# An antibody interface on a DUF732 protein

A tyrosine touched by both antibody chains distinguished this largely helical site on a DUF732 domain-containing protein from Pseudomonadota. All structures and binding outcomes described here were computed rather than measured.

Target sequence: MTLLRTSLLSTALLSAALSLSAHADSDAFKKLNYDDSRTALVLVELGGQCNVNAREQDDSWIQAALATNKGPISAATQALREDKPDKYMDALKHLQCPAQ

Starting antibody Fv: VH: EVQLVESGGGLVQPGGSLRLSCAASGYTFTDAYMNWVRQAPGKGLEWVGMIDPADGTTRYNQKFKDRFTISVDKSKNTLYLQMNSLRAEDTAVYYCARIDLYGPITGFDYWGQGTLVTVSS VL: DIQMTQSPSSLSASVGDRVTITCRASKTIYWFLAWYQQKPGKAPKLLIYSADSLQSGVPSRFSGSGSGTDFTLTISSLQPEDFATYYCQQDLVLSLTFGQGTKVEIK

Predicted complex (target, then binder):
Amino acid sequence: MTLLRTSLLSTALLSAALSLSAHADSDAFKKLNYDDSRTALVLVELGGQCNVNAREQDDSWIQAALATNKGPISAATQALREDKPDKYMDALKHLQCPAQ
Amino acid sequence: EVQLVESGGGLVQPGGSLRLSCAASGYTFTDAYMNWVRQAPGKGLEWVGMIDPADGTTRYNQKFKDRFTISVDKSKNTLYLQMNSLRAEDTAVYYCARIDLYGPITGFDYWGQGTLVTVSS
Amino acid sequence: DIQMTQSPSSLSASVGDRVTITCRASKTIYWFLAWYQQKPGKAPKLLIYSADSLQSGVPSRFSGSGSGTDFTLTISSLQPEDFATYYCQQDLVLSLTFGQGTKVEIK
């Protein structure tokens, strides 16, 4: 149930990010629902690994990041819910920078 | 309008058991994580645990994990807290509170009025 | 486990004063912080979510700021009805934790 909800809300996160555009307004990431806000956090972590600011990326980057990293994003958000920092860090290690 | 109403508090002897209820209305019960939060007299807020009513998944403050059990009855939109082996330090007001999963508010946006549990001889 | 430490534990201030309450997390919680107000004999009430987003119906004299580990609740012009205890709370992980509270007394 929770993973199914996350899958449905990941589609909503992409739509919300596209609507608000990828710019430095951190308020856009703070107005997402419970699961999408944690997905947005994982996107911020991915951006740091790729030397980009995820909040400032365009829709194509965000879409590619979500598509490339579906498994690791799901694992990271679940690790946050479970308060398992070792699993969270392990999931982050499996993130891949999207092809540009 | 969202409403949460706790009941089942009262006086109980040490070592005893008590079940609290939280009747929820005004929203789709499975669209929120349901939580118990307690407050001992003159003390701060302490999270007890939560349940996802959709699939029954629970999380507990480790302090209570062995003595307290959180459950739901989805047909009655009711959250429960079963407390066993009660001690004097369990004396507190017990609140239920929700985390809405689909709106933009991620904190405890609605709380019940609380129900008092007193553990003494 | 994420420890939340509030400062000060209590304060007294006059009507019209600017009041600042701080909250520190033991590790980064990014923006996943809420502030609650609790008046005696009442349930807590959500004031601020996501560090700086004002809940509906909360007066604009309340504001939140900060990210990472250091957060601030500000009351720009204290009113008599603001006598209460204030709690911060992290909601990054589902081992939810509160600060110990800050009691605000009106002189």
């Amino acid at each position: 149930m929770t993973l199914l909800r996350t899958s449905l809300l990941s589609t909503a996160l992409l739509s919300a990010a596209l609507s608000l555009s990828a710019h430095a307004d951190s308020d856009a990431f703070k107005k997402l629902n419970y699961d999408d806000s944690r997905t947005a956090l994982v996107l911020v972590e991915l951006g740091g690994q790729c030397n980009v600011n995820a909040r400032e990326q365009d829709d194509s980057w965000i879409q590619a990041a979500l598509a490339t990293n579906k498994g690791p994003i799901s694992a990271a958000t679940q690790a946050l819910r479970e308060d398992k920092p070792d699993k969270y860090m392990d999931a982050l290690k499996h993130l891949q920078c999207p092809a540009q | 309008e969202v409403q949460l109403v706790e009941s089942g508090g009262g006086l109980v002897q040490p070592g005893g058991s008590l079940r609290l209820s939280c009747a929820a209305s005004g929203y789709t019960f499975t669209d929120a994580y349901m939580n118990w939060v307690r407050q001992a007299p003159g003390k701060g807020l302490e999270w007890v645990g939560m349940i996802d009513p959709a699939d029954g998944t629970t999380r507990y403050n480790q302090k209570f994990k062995d003595r307290f059990t959180i459950s739901v009855d989805k047909s009655k939109n009711t959250l429960y807290l079963q407390m066993n082996s009660l001690r004097a330090e369990d004396t507190a007001v017990y609140y239920c509170a929700r985390i809405d999963l689909y709106g933009p508010i991620t904190g405890f946006d609605y709380w019940g009025q609380g129900t008092l549990v007193t553990v003494s001889s | 486990d994420i420890q939340m430490t509030q400062s000060p534990s209590s304060l007294s201030a006059s009507v019209g004063d600017r009041v600042t309450i701080t909250c520190r997390a033991s590790k980064t919680i990014y923006w996943f912080l809420a502030w609650y107000q609790q008046k005696p004999g009442k349930a807590p009430k959500l004031l601020i979510y996501s560090a700086d987003s004002l809940q509906s119906g909360v007066p604009s004299r309340f504001s939140g700021s900060g990210s990472g580990t250091d957060f601030t609740l500000t009351i720009s012009s204290l009113q008599p009805e603001d006598f209460a205890t204030y709690y911060c709370q992290q909601d990054l992980v589902l081992s939810l934790t509160f600060g110990q509270g800050t009691k605000v007394e009106i002189k």

Numbering is sequential along each chain, and residues without a heavy-chain or light-chain label belong to the target. The tyrosine, Y34, initially lay against heavy-chain Y33, I99 and L101 and light-chain L94. Each design was made from, and compared with, the best so far, called the reference.

## The helical face and its rim

Light-chain Y30L, in CDR-L1, was strongly disfavored by the calculation. The tyrosine had rested on L41 and hydrogen-bonded to E45, whereas the variant could not be placed reliably. Leucine is hydrophobic but lacks the ring and hydroxyl, which probably suited this mixed nonpolar and acidic patch.

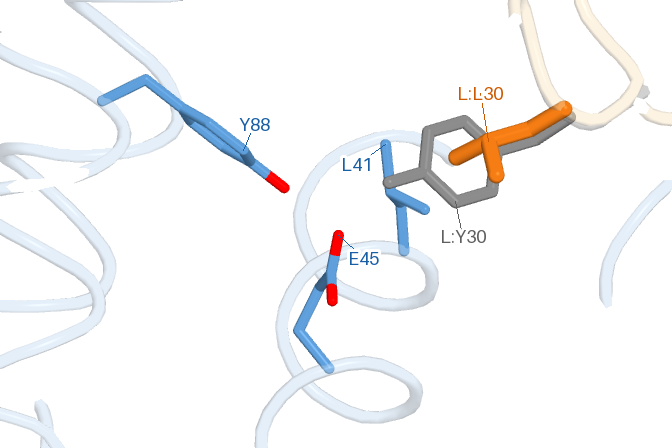
Light-chain Y30L is overlaid on the reference pose near L41, E45 and Y88, with the old side chain gray, the new one orange and target residues blue. Dashes in these pictures mark polar contacts in a single prediction; the text goes by what most predictions agree on, which may be fewer bonds.

Heavy-chain G103F with light-chain F32V/D52N/L94V made predicted binding much weaker. The glycine had only grazed L32, N33 and Y34. Light-chain F32 had covered S37, R38 and L41, light-chain D52 had paired with K30, and light-chain L94 had met Y34 and R81. No dependable pose emerged, and the effects of added bulk, reduced packing and lost charge could not be separated.

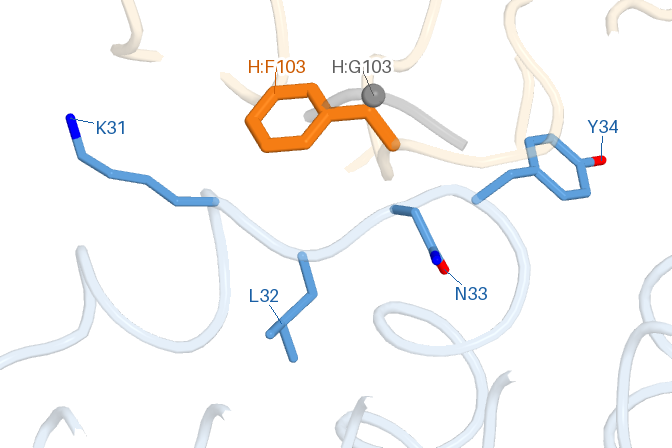
Heavy-chain G103F is superimposed on the reference pose beside K31, L32, N33 and Y34.

In CDR-H2, heavy-chain D52V was predicted to be harmless, though no better, and was not kept. Valine gave up a hydrogen bond to T2 and a salt bridge with R5. New bonds elsewhere, including a salt bridge between light-chain D91 and R38, may have compensated.

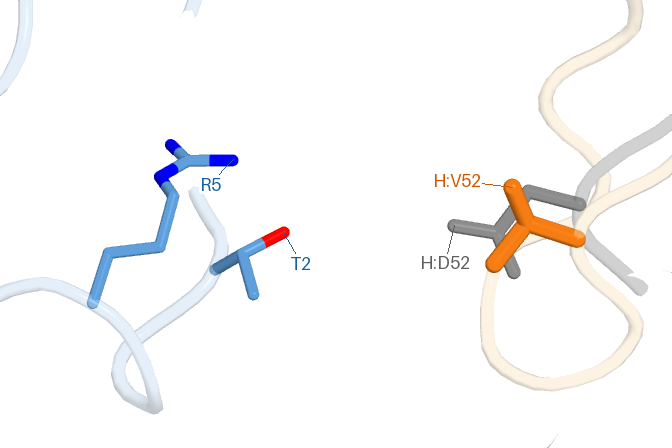
Heavy-chain D52V is shown with T2 and R5.

The predicted effect of heavy-chain T30I with light-chain V93I was sharply negative. The threonine had made a backbone hydrogen bond to R5, and the valine had fitted against L80 and D83. Isoleucine may have crowded either position, but with no trustworthy pose, the contacts did not explain so large a loss.

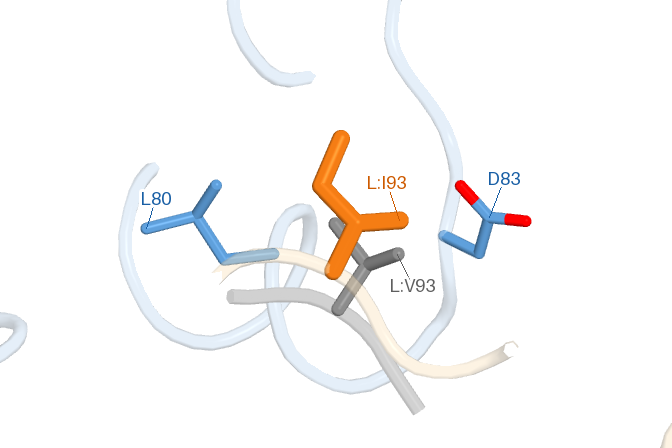
Light-chain V93I appears beside L80 and D83.

Heavy-chain D55W with light-chain Y30F/D91N/L92V was predicted to be very harmful. Heavy-chain D55 had only brushed M1 and T2, while light-chain D91 had bonded to R38 through its backbone and light-chain L92 had leaned on L80. The new pose was uncertain. Removing the hydroxyl that bonded to E45 was one plausible cause among several.

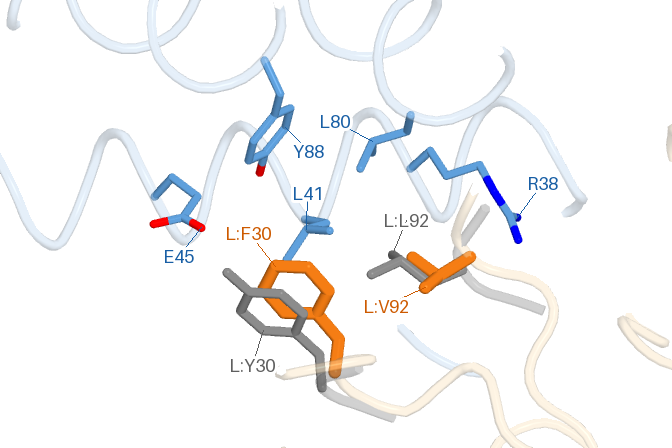
Light-chain Y30F/L92V is overlaid on the reference pose with R38, L41, E45, L80 and Y88.

## The aromatic contacts around Y34 and L41

Heavy-chain Y33F/P104T was favored by the calculation and replaced the starting antibody as the reference. Phenylalanine preserved the CDR-H1 packing against Y34, suggesting that a ring sufficed, while threonine in CDR-H3 reached L32 as well as K31. Heavy-chain L101 gained a backbone bond with Y34 and light-chain Y30 a hydrogen bond to Y88, although light-chain S50 lost its bond to K30. Neither replacement could be credited alone.

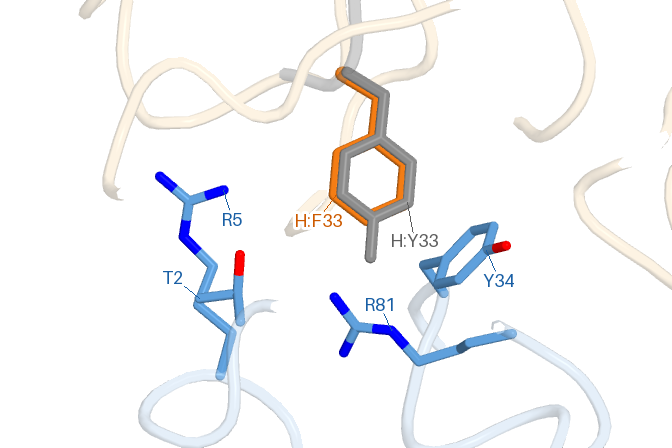
Heavy-chain Y33F is shown among T2, R5, Y34 and R81.

Predicted binding was far weaker with light-chain Y30I. Tyrosine had packed against L41 and E45 and bonded to E45 and Y88; isoleucine instead met D35 and T39 in a different pose. As with leucine, a shorter aliphatic side chain seemed unable to hold this patch.

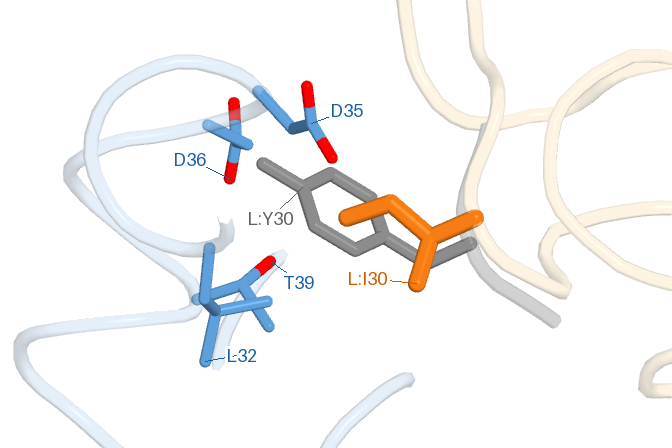
Light-chain Y30I is drawn near L32, D35, D36 and T39, with the old binder laid onto the new pose.

The calculation disfavored heavy-chain T30D with light-chain Y30S/L92I/V93H. The antibody shifted, leaving the aspartate just touching K87 instead of R5, and the serine near D36 instead of E45. The CDR-L3 pair left L80: isoleucine met D36 and made a backbone bond to R81, which histidine merely skimmed. This rearrangement obscured each replacement's contribution.

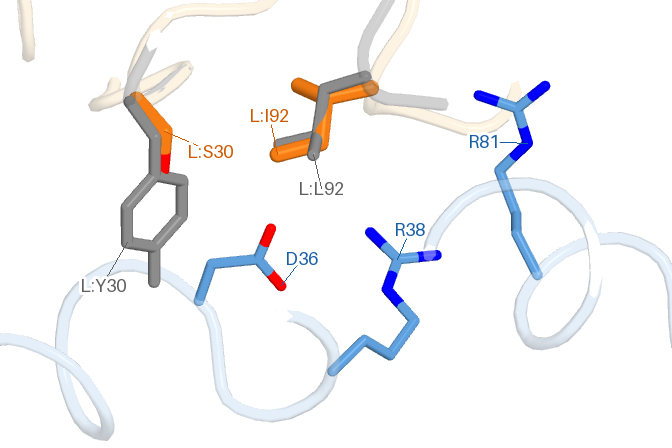
Light-chain Y30S/L92I is drawn with D36, R38 and R81, with the old binder superimposed on the new pose.

Heavy-chain L101Y with light-chain F32W had a large negative predicted effect. The leucine had supplied packing and a backbone bond at Y34, and the phenylalanine had lain across S37, R38 and L41. Larger rings may not have fitted, although no reliable pose was available to show this.

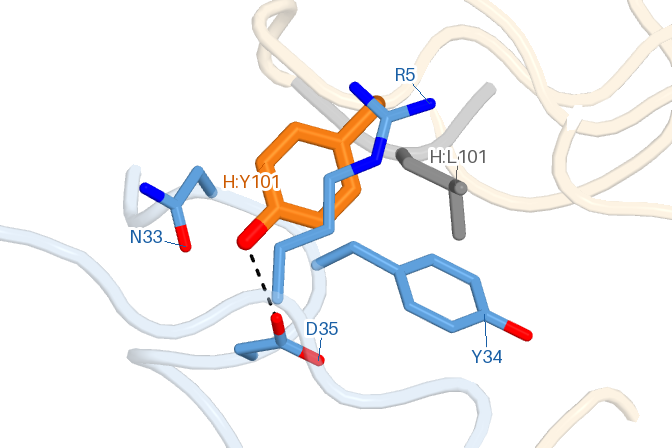
Heavy-chain L101Y appears with R5, N33, Y34 and D35.

## The charged edges at D27 and R5

Light-chain S53Q was predicted to be helpful and was carried forward. Serine had made no consistent contact, whereas glutamine hydrogen-bonded to D27 and lay against K30. Its longer, neutral side chain probably let CDR-L2 span the gap without bringing more negative charge toward D27.

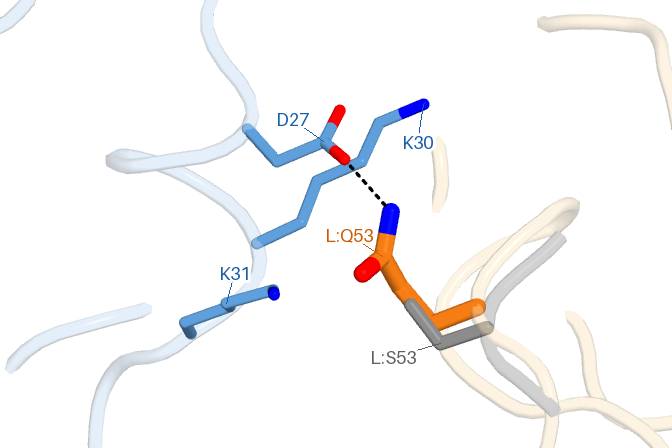
Light-chain S53Q is shown beside D27, K30 and K31.

Heavy-chain A54S left predicted binding essentially unchanged and was not retained. The added hydroxyl turned a glancing contact with R5 into a hydrogen bond, which perhaps only repaid the cost of displacing water.

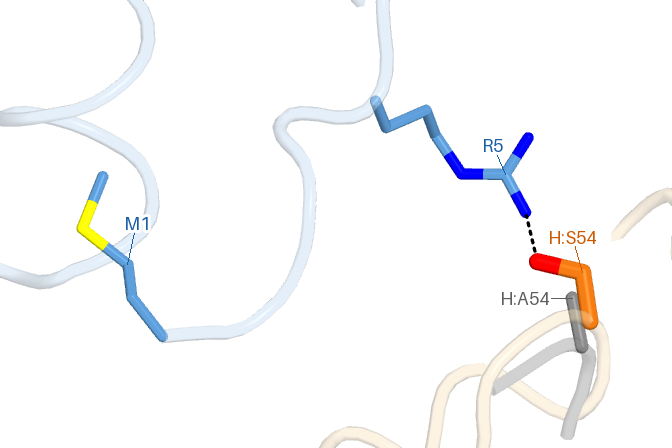
Heavy-chain A54S appears near M1 and R5.

The predicted effect of heavy-chain A54S/Y102D/T104P with light-chain Q53S was neutral, so the reference stood. Heavy-chain S54 gained a bond to R5, while heavy-chain D102 lost the tyrosine's bond to it and only grazed N33. Proline maintained the packing against K31. Light-chain S53 gave up the glutamine's contacts with D27 and K30, a loss the other replacements may have offset.

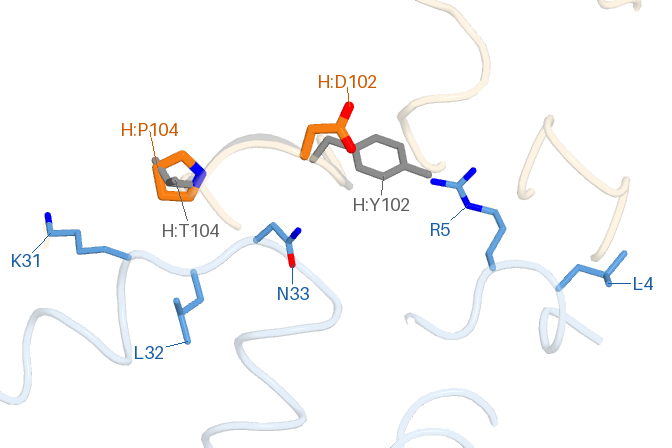
Heavy-chain Y102D/T104P is shown with L4, R5, K31, L32 and N33.

## The stretch from K30 to R38 and the R81 patch

Heavy-chain I105D, in CDR-H3, was neither favored nor disfavored by the calculation and was set aside. Neither side chain held a steady contact with the target. Elsewhere, heavy-chain T104 gained packing against L32, but the loop's bonds to Y34 and R5 disappeared, as did the packing of light-chain Y30 against E45.

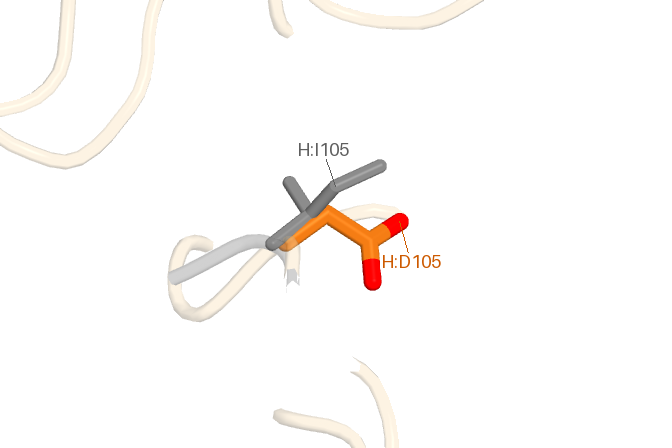
Heavy-chain I105D is shown with no target residue close enough to draw.

Heavy-chain T104P with light-chain L94Y weakened predicted binding. Proline still met K31, and tyrosine extended the leucine's contact with R81 to Y34 and E82, adding a backbone bond to R81. However, hydrogen bonds were lost from heavy-chain R59 to E82, light-chain S95 to D83 and light-chain Y30 to Y88. The larger ring may have displaced its neighbors, though it was not tested alone.

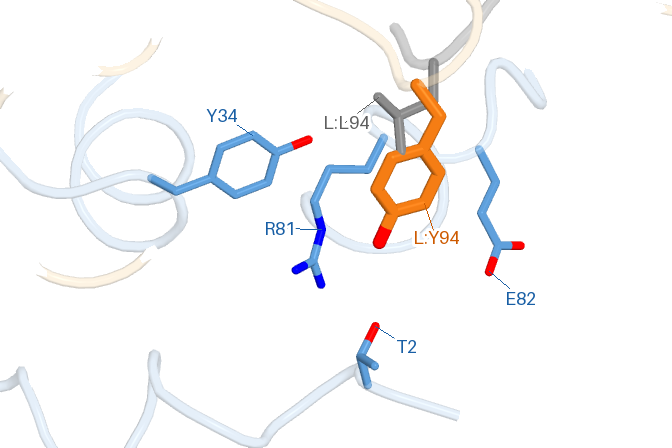
Light-chain L94Y appears among T2, Y34, R81 and E82.

Light-chain D52G was predicted to be severely harmful. Despite lying near the like-charged D27, the aspartate had packed against K30 and formed a salt bridge with it. Glycine yielded no credible pose, plausibly because it removed the charge pair, loosened CDR-L2, or both.

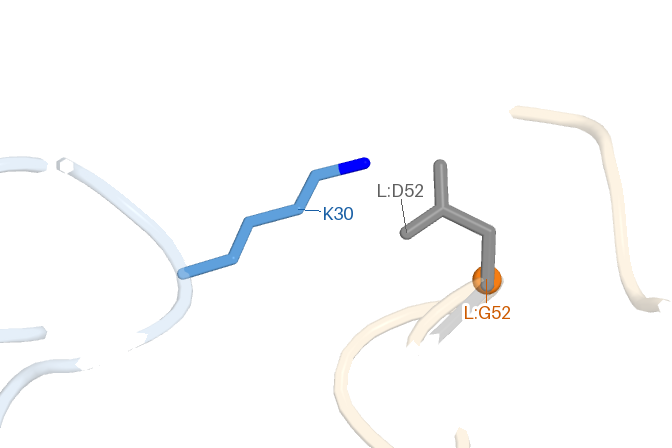
Light-chain D52G is overlaid on the reference pose beside K30.

Heavy-chain T30S/Y102D/T104P/I105D gave stronger predicted binding and became the reference. Heavy-chain S30 and D102 lost their predecessors' bonds to R5, while proline stayed against K31. Heavy-chain D105 now formed a backbone bond with L32, packed against Y34 and made a salt bridge with R38. Light-chain S50 and L92 gained bonds to K30 and R38, respectively, although heavy-chain L101 lost its backbone bond with Y34. Because heavy-chain I105D alone had been neutral, its companions probably repositioned the loop so that the aspartate could reach the target.

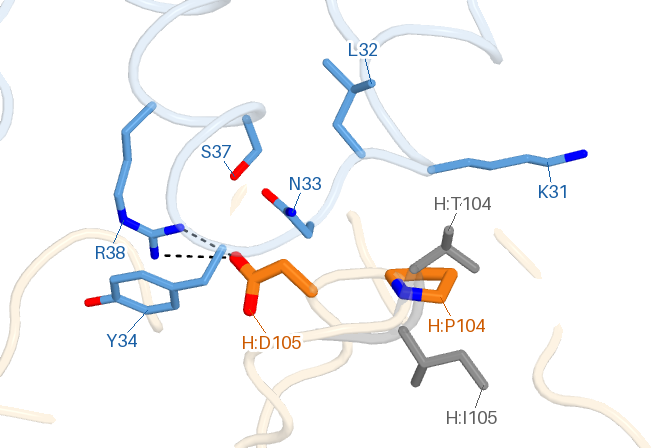
Heavy-chain T104P/I105D is shown with K31, L32, N33, Y34, S37 and R38.

## The interface as a whole

This last design was the best overall, with far stronger predicted binding than the start. It carried heavy-chain T30S/Y33F/Y102D/I105D and light-chain S53Q, with heavy-chain position 104 restored to proline.

Final antibody Fv: VH: EVQLVESGGGLVQPGGSLRLSCAASGYTFSDAFMNWVRQAPGKGLEWVGMIDPADGTTRYNQKFKDRFTISVDKSKNTLYLQMNSLRAEDTAVYYCARIDLDGPDTGFDYWGQGTLVTVSS VL: DIQMTQSPSSLSASVGDRVTITCRASKTIYWFLAWYQQKPGKAPKLLIYSADQLQSGVPSRFSGSGSGTDFTLTISSLQPEDFATYYCQQDLVLSLTFGQGTKVEIK

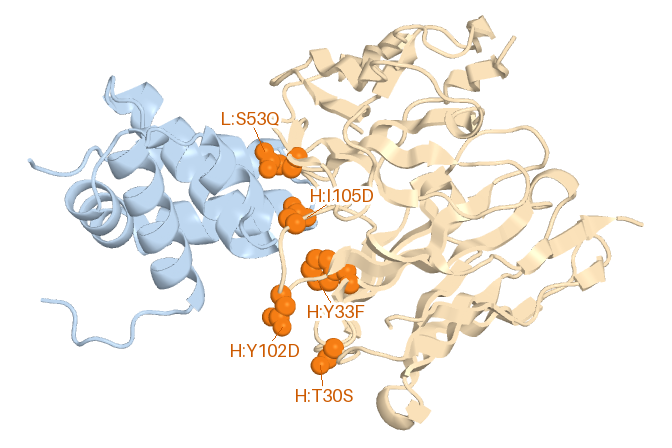
The final complex is shown with the target pale blue, the binder pale orange and side chains that differ from the start as orange spheres.

The predictions favored an aromatic CDR-L1 over L41, comprising light-chain Y30, W31 and F32, with the tyrosine bonding to E45 and Y88. Near K30 and D27, they favored an aspartate at light-chain position 52 and a longer neutral hydrogen-bond donor, glutamine, at 53. The preferred model surrounded Y34 with hydrophobic heavy-chain F33, I99 and L101 and light-chain L94, and covered L80 with aliphatic light-chain L92 and V93. It paired heavy-chain D105 with R38, a contact seen only with the accompanying replacements, while bonds to T2 and R5 appeared dispensable.

The clearest changes to avoid, by these predictions, were leucine or isoleucine at light-chain position 30 and glycine at light-chain position 52. Designs that enlarged heavy-chain G103 or L101, or light-chain F32, V93 or L94, were also disfavored, although that evidence came only from combined replacements.